User: How does this starting minibinder sit on its target, a blue-light photoreceptor?

Target: MINAKLMQMIVNASNDGIVVAEREGKDKPLIYVNPAFERLTGYTLDEILYQDCRFLQSGDRDQPALMAIREALEDGGACREILRNYRKDGSHFWNELSLSTVYNEADKQTYFVGVQKDVTLQVKAQQRVTQLESELAGVKAELAALKATSGSNKI

Starting design: SRPLTPEEQRELERVRAEGIRLLEEAPMEDEEERRRLIRAFKSAPLRNARMGLRRLRRLARAAAQ

This is the structural model for those sequences.
């Protein structure tokens, strides 16, 4: 059996950011963050306790992922989305956010659990692969056109 | 960040004092967690402190039942 002390140790040992927010009307104040979240974002617990996690978006509110996140939170469901978040120093990272909703029978309150994985390297690597594939396709098309022109010039 | 008005400063002081009092009275076995939460209240901006106080009051009412 995992007791509450061991569970907290497990959460604090994670290299992914873990946060808990409570549903407070339309607000979702943070009531817990683990050390990995502090390292990932550059914010300390003292700075962000009871704030809504939307502060990580730093006004970048037009991302497609935000619609899916809002829908999941309204429906009491779950989602996994990649979005751009901003650290305290203003730099950005790509956050693979896994959200789930938990109802606690003991206090009759709804909580939101968020797991944040920094996928910046993965996103940048995929962007570079896509760029190289596009460049290769362009070179192949140019080569094919040159070969066709050379073949048609036979007499 | 902008400075608080005198009224806002007085409210911040009241909110912090009540939140810390509720944390000191809370049935909590982990004293390091209690101390961490008290430190968070002492440094929280007014908006954060307001939200935290609402939660602590709710928890205190639930514990009294």
């Amino acid at each position: 059996m995992i007791n509450a002390k061991l569970m907290q140790m497990i959460v604090n040992a994670s290299n992914d950011g873990i946060v808990v927010a409570e549903r407070e009307g339309k607000d979702k104040p943070l009531i817990y963050v683990n050390p990995a979240f502090e390292r990932l974002t550059g914010y300390t617990l003292d700075e962000i306790l009871y704030q809504d996690c939307r502060f990580l978006q730093s006004g970048d509110r037009d991302q497609p992922a935000l619609m899916a996140i809002r829908e999941a939170l309204e429906d009491g469901g779950a989602c996994r989305e990649i979005l751009r978040n901003y650290r305290k120093d203003g730099s950005h990272f790509w956050n693979e956010l896994s959200l789930s909703t938990v109802y606690n029978e003991a206090d009759k309150q709804t909580y939101f659990v968020g797991v944040q994985k920094d996928v910046t390297l993965q996103v940048k690597a995929q962007q570079r692969v896509t760029q190289l594939e596009s460049e290769l396709a362009g070179v192949k098309a140019e080569l094919a056109a040159l070969k066709a022109t050379s073949g048609s010039n036979k007499i | 960040s902008r400075p608080l008005t005198p009224e806002e400063q007085r409210e911040l002081e009241r909110v912090r004092a009540e939140g810390i009092r509720l944390l000191e009275e809370a049935p909590m076995e982990d004293e390091e967690e209690r101390r961490r939460l008290i430190r968070a209240f002492k440094s929280a901006p007014l908006r954060n402190a307001r939200m935290g106080l609402r939660r602590l009051r709710r928890l205190a009412r639930a514990a009294a039942q």

Advisor: All structures and outcomes here are model predictions, so experiments might show something different. On the binder's second helix, Arg36 forms a salt bridge with target Glu38, Ala40 rests against target Asp46 and Leu49, and Phe41 meets target Tyr50. On its third helix, Asn48 and Met51 also touch that tyrosine, while Arg54, Arg55 and Arg58 pair with an acidic patch formed by target Glu22 and Glu24.

User: What happens with Arg10 to Ala and Glu33 to Trp in the binder?

Advisor: Arg10, in the first helix, has no lasting target contact, and Glu33, in the second, only grazes target Gln8. The pair is predicted to be beneficial, and becomes the working design. Ala10 stays uninvolved, but Trp33 lies against target Tyr32 and Leu45, and binder Leu37 gains target Leu49. Covering that hydrophobic surface probably helps, though the replacements are not tested separately.

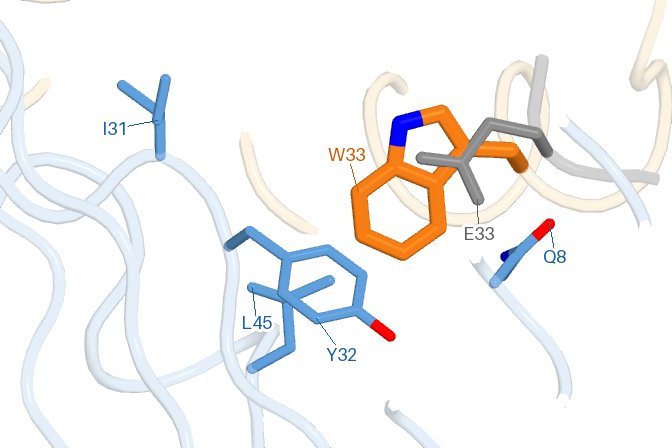
Glu33 to Trp near target Gln8, Tyr32 and Leu45, with the old side chain gray, the new one orange and target residues blue. Dashes in these pictures mark polar contacts in a single prediction; the text follows the consensus of the predictions, so the two can differ.

User: What about Ala44 to Leu with Asn48 to Arg?

Advisor: Ala44, in a loop, makes no steady contact. Asn48 hydrogen-bonds to the backbone of target Leu49 and touches Tyr50 and Gln51. This candidate ranks better and takes over as the working design. Leu44 reaches target Tyr50, while Arg48 keeps the asparagine's contacts and adds target Ile48 and a hydrogen bond to the Glu47 backbone. Arginine's reach and leucine's nonpolar surface may both contribute, outweighing binder Ser43's lost backbone bond to target Asp46.

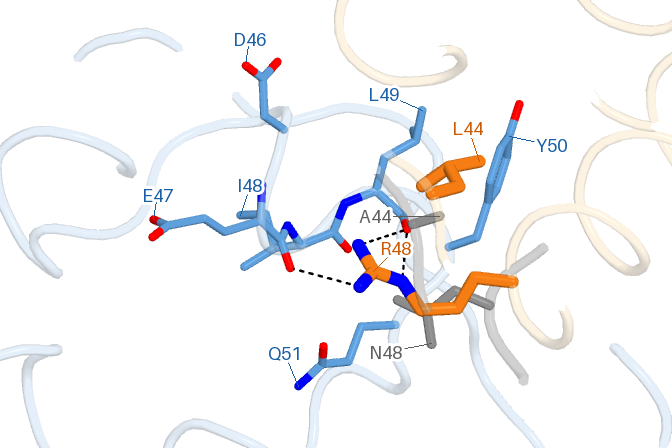
Asn48 to Arg and Ala44 to Leu beside target Asp46 through Gln51.

User: And Arg48 to His with Arg58 to Gln?

Advisor: Arg48 holds those backbone bonds, and Arg58 pairs with target Glu22 and touches Gln109. The combination is predicted to be severely damaging. No reliable binding arrangement emerges, so there are no new contacts to read. Losing reach and positive charge at two sites is a plausible cause.

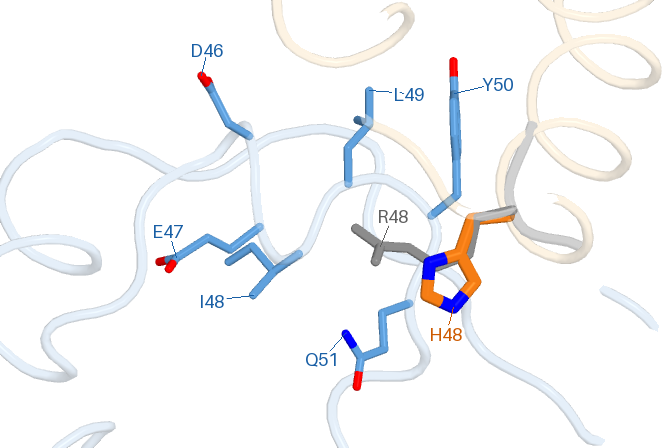
Arg48 to His beside target Asp46 through Gln51.

User: How do Ser43 to Lys and Gly52 to Ile fare?

Advisor: Ser43, in the second helix, brushes target Asp46, and Gly52, in the third, brushes target Tyr50. The candidate ranks worse. Lys43 gains a salt bridge to Asp46 and Ile52 leans on Tyr50, but binder Arg48 loses target Glu47 and Ile48, and binder Trp33 loses target Gln8. The added bulk may shift the binder slightly.

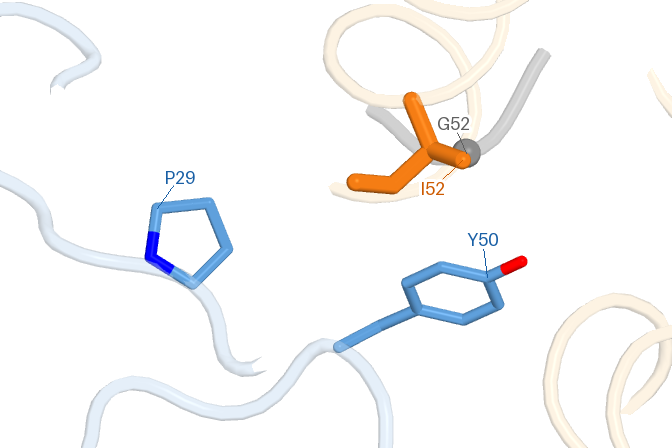
Gly52 to Ile near target Pro29 and Tyr50.

User: Suppose the replacements are Asp30 to Glu and Leu56 to Tyr?

Advisor: Asp30, in a loop, hydrogen-bonds to target Gln8, and Leu56, in the third helix, skims target Tyr50. The change is predicted to be neutral, and the working design stands. Glu30 touches target Lys5 and Gln8, and Tyr56 hydrogen-bonds to Tyr50. Losses elsewhere, including binder Phe41's contact with Tyr50 and binder Arg39's salt bridge to target Asp46, may cancel the gains.

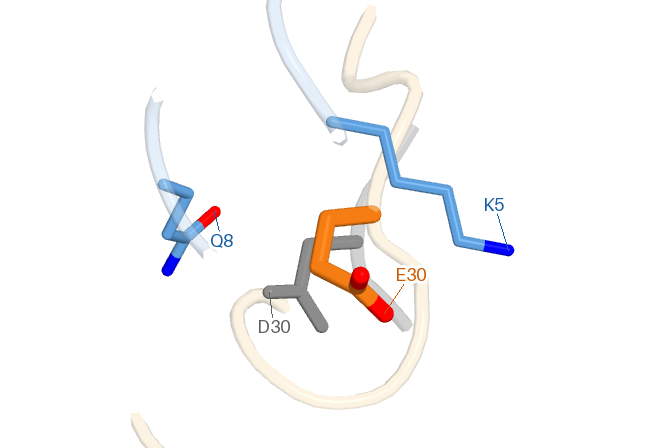
Asp30 to Glu near target Lys5 and Gln8.

User: What comes of Trp33 to Met and Ala40 to Asp?

Advisor: Trp33 covers target Gln8, Tyr32 and Leu45, and Ala40 nestles among target Leu45, Asp46 and Leu49. These replacements are predicted to diminish binding sharply, and the binder's placement becomes uncertain. An aspartate there would likely face a like charge and two leucines, while methionine offers less surface than tryptophan. Either could be responsible.

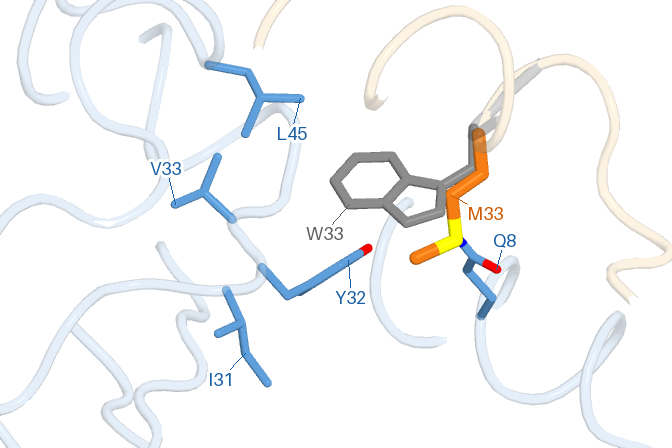
Trp33 to Met, overlaid on the earlier design's pose, near target Gln8, Tyr32 and Leu45.

User: And Arg39 to Ala with Ala40 to Leu?

Advisor: Arg39 pairs with target Asp46, next to Ala40's niche. This pairing is predicted to be deleterious. Ala39 loses the salt bridge, though binder Arg36 picks up Asp46. Leu40 touches target Asp46 and Leu49 but not Leu45, and binder Leu37 loses Leu49. The larger side chain may hold the helix away from the target.

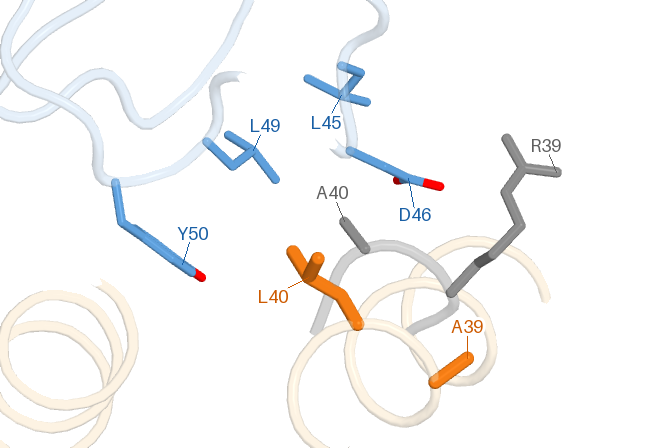
Ala40 to Leu and Arg39 to Ala near target Leu45, Asp46 and Leu49.

User: How about Arg54 to His and Arg58 to Tyr?

Advisor: These arginines form salt bridges with target Glu24 and Glu22, respectively. The candidate ranks far worse. His54 has no stable partner, while Tyr58 touches target Gln109 and hydrogen-bonds to the Asp107 backbone. That apparently cannot make up for the charge pairing lost at the acidic patch.

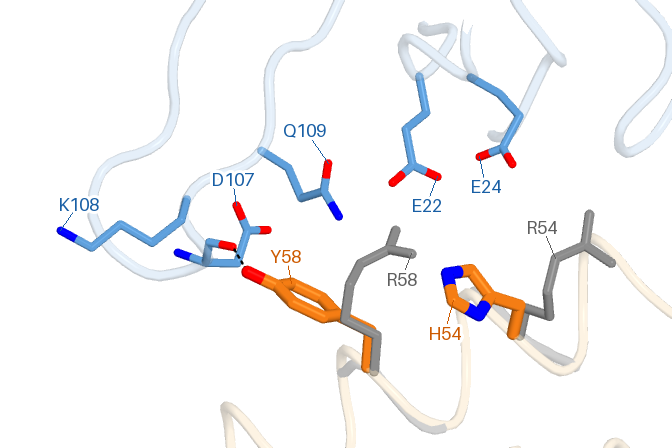
Arg58 to Tyr and Arg54 to His near target Glu22, Glu24, Asp107 and Gln109.

User: What do Glu32 to Asp and Ala64 to Arg do?

Advisor: Neither Glu32, in the second helix, nor Ala64, ending the third, engages the target. The replacements are predicted to be tolerated, with no real gain, and are not kept. The new residues also stay out of the interface, which probably explains the indifference, although binder Trp33 loses target Gln8.

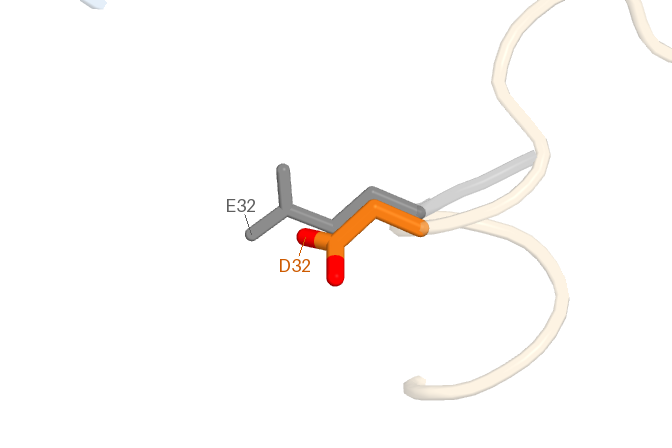
Glu32 to Asp, with no target residue close enough to draw.

User: What about Trp33 to Glu and Arg48 to Asn, the starting residues?

Advisor: Trp33 sits on the target's Tyr32 and Leu45 patch, and Arg48 runs along target Glu47 through Gln51. Reverting both is predicted to be strongly deleterious. Glu33 finds no steady partner, and Asn48 keeps the Leu49 backbone bond but misses Glu47 and Ile48. Since binder Ala10 and Leu44 remain, at least one of the two reverted residues appears important.

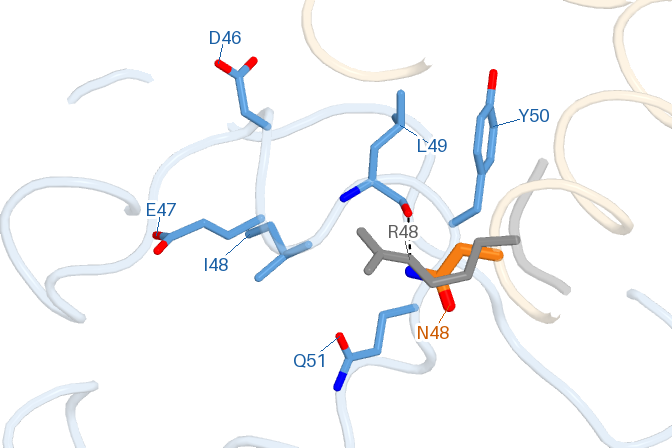
Arg48 to Asn beside target Asp46 through Gln51.

User: And Leu37 to Gln with Arg48 to Val?

Advisor: Leu37, in the second helix, rests against target Leu49, whose backbone Arg48 binds. The candidate ranks much worse. Gln37 only grazes target Leu45 and Leu49, and Val48 retains just Tyr50. Valine's side chain cannot donate hydrogen bonds, and polar glutamine likely suits the leucines poorly.

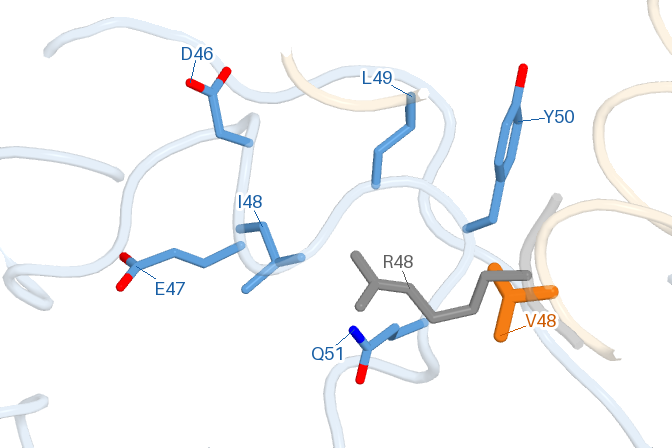
Arg48 to Val beside target Asp46 through Gln51.

User: What follows from Ala40 to Trp and Phe41 to Leu?

Advisor: Ala40 lies close against target Leu45, Asp46 and Leu49, and Phe41 meets target Tyr50. Binding is predicted to diminish greatly, with no dependable model of the complex. Tryptophan may not fit the alanine's space, though losing the aromatic partner for Tyr50 could also matter.

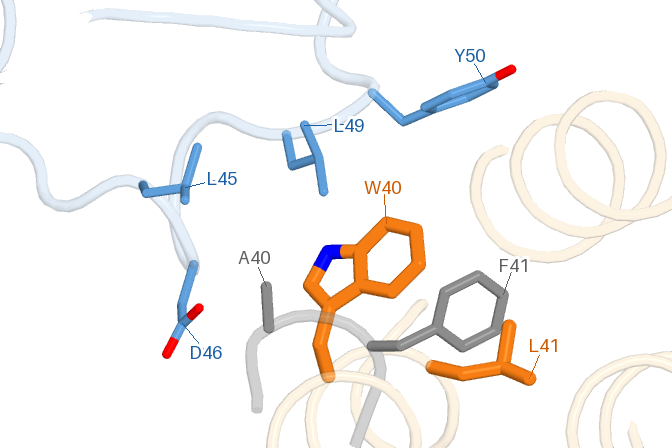
Ala40 to Trp and Phe41 to Leu near target Leu45, Asp46, Leu49 and Tyr50.

User: How do Arg36 to Leu and Gly52 to Val compare?

Advisor: Arg36 pairs with target Glu38 and touches Leu45, while Gly52 just reaches target Tyr50. The pair is predicted to be highly damaging. Leu36 keeps Leu45 without the salt bridge, and Val52 contacts Tyr50. Binder Trp33 and Ala40 both leave Leu45, suggesting that the second helix slips.

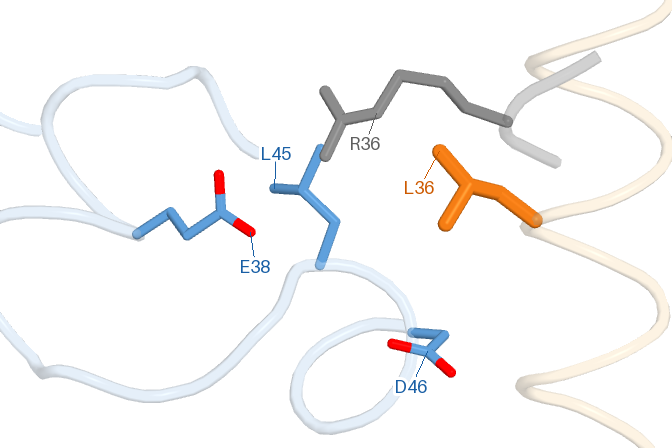
Arg36 to Leu near target Glu38, Leu45 and Asp46.

User: And Arg36 to Leu with Leu37 to Lys?

Advisor: Here Arg36 again starts paired with target Glu38, and Leu37 against target Leu49. This candidate ranks far below the working design. Leu36 touches only target Leu45, and Lys37 merely skims Leu49 and Tyr50. The missing salt bridge is a recurring suspect, but a charge beside hydrophobic surface may hurt too.

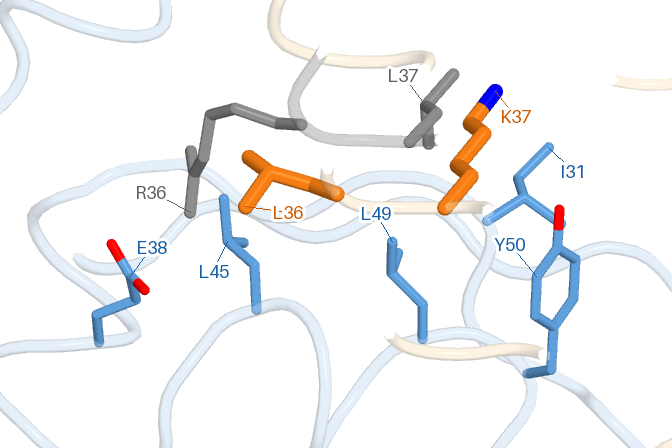
Arg36 to Leu and Leu37 to Lys near target Glu38, Leu45, Leu49 and Tyr50.

User: What about Arg36 to Glu and Ala40 to Tyr?

Advisor: Both old residues touch target Leu45, with Arg36 also holding Glu38 and Ala40 meeting Asp46 and Leu49. The effect is predicted to be very deleterious, and the binder has no trustworthy placement. Glu36 could repel target Glu38, and tyrosine probably crowds the alanine's niche.

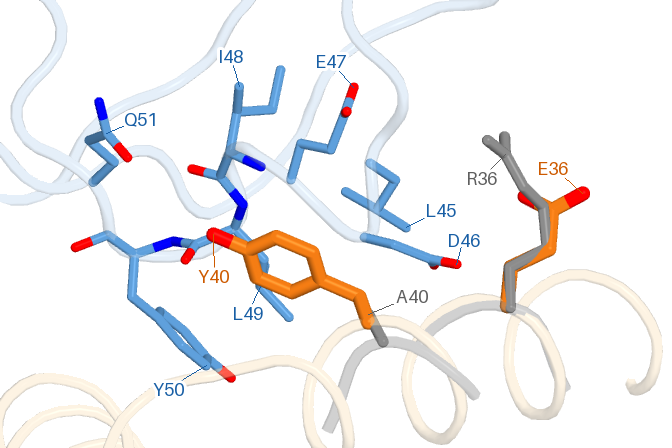
Ala40 to Tyr and Arg36 to Glu, overlaid on the earlier design's pose, near target Leu45 through Gln51.

User: How do Arg55 to Tyr and Arg58 to Lys fare?

Advisor: Both arginines pair with target Glu22, with Arg55 also touching Ile31 and Arg58 touching Gln109. The replacements are predicted to boost binding, giving a new working design. Tyr55 lies against target Glu22, Ile31 and Tyr111, hydrogen-bonding to the last. Lys58 bridges target Glu22 and Glu24 and bonds to the Arg23 backbone. The ring seems to add packing while lysine maintains charge pairing, even as binder Arg39 loses target Asp46.

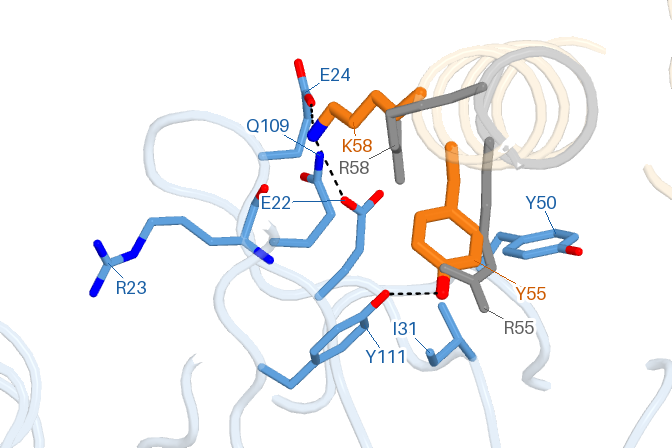
Arg55 to Tyr and Arg58 to Lys near target Glu22, Glu24, Ile31 and Tyr111.

User: Which design is best overall?

Advisor: That last one, which ranks far better than the start and has a confidently predicted interface. It carries Ala10, Trp33, Leu44, Arg48, Tyr55 and Lys58.

Final design: SRPLTPEEQAELERVRAEGIRLLEEAPMEDEEWRRRLIRAFKSLPLRRARMGLRYLRKLARAAAQ

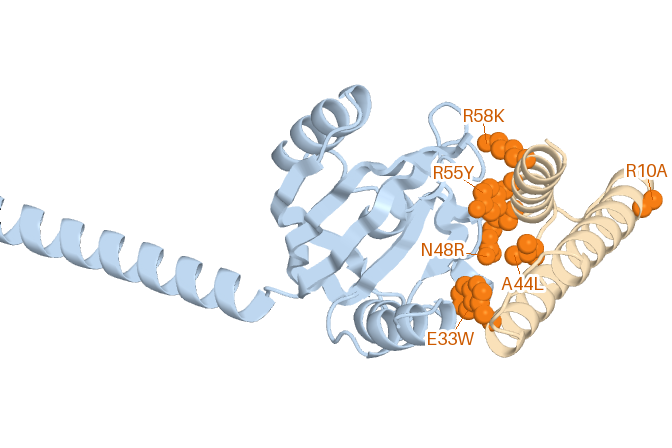
The final complex, with the target pale blue, the binder pale orange and side chains that differ from the start as orange spheres.

User: So what does this target want from a binder?

Advisor: The predictions favor hydrophobic packing flanked by positive charges, though paired replacements leave individual contributions uncertain. Binder position 33 suits a large aromatic over target Tyr32 and Leu45, and position 37 a nonpolar residue against target Leu49. Binder Phe41, Leu44 and Met51 surround target Tyr50, and a tyrosine at binder position 55 meets target Ile31 and Tyr111.

Binder position 48 favors a long hydrogen-bond donor, arginine, along the target backbone from Asp46 to Leu49. Positive side chains are preferred at binder position 36, facing target Glu38, and at 54 and 58, facing the Glu22 and Glu24 patch.

The predictions discourage removing those charges, shortening residue 48, making 37 polar, or putting bulk or an acid at 40. Small residues also seem safer at 52, and changes away from the interface show no benefit on their own.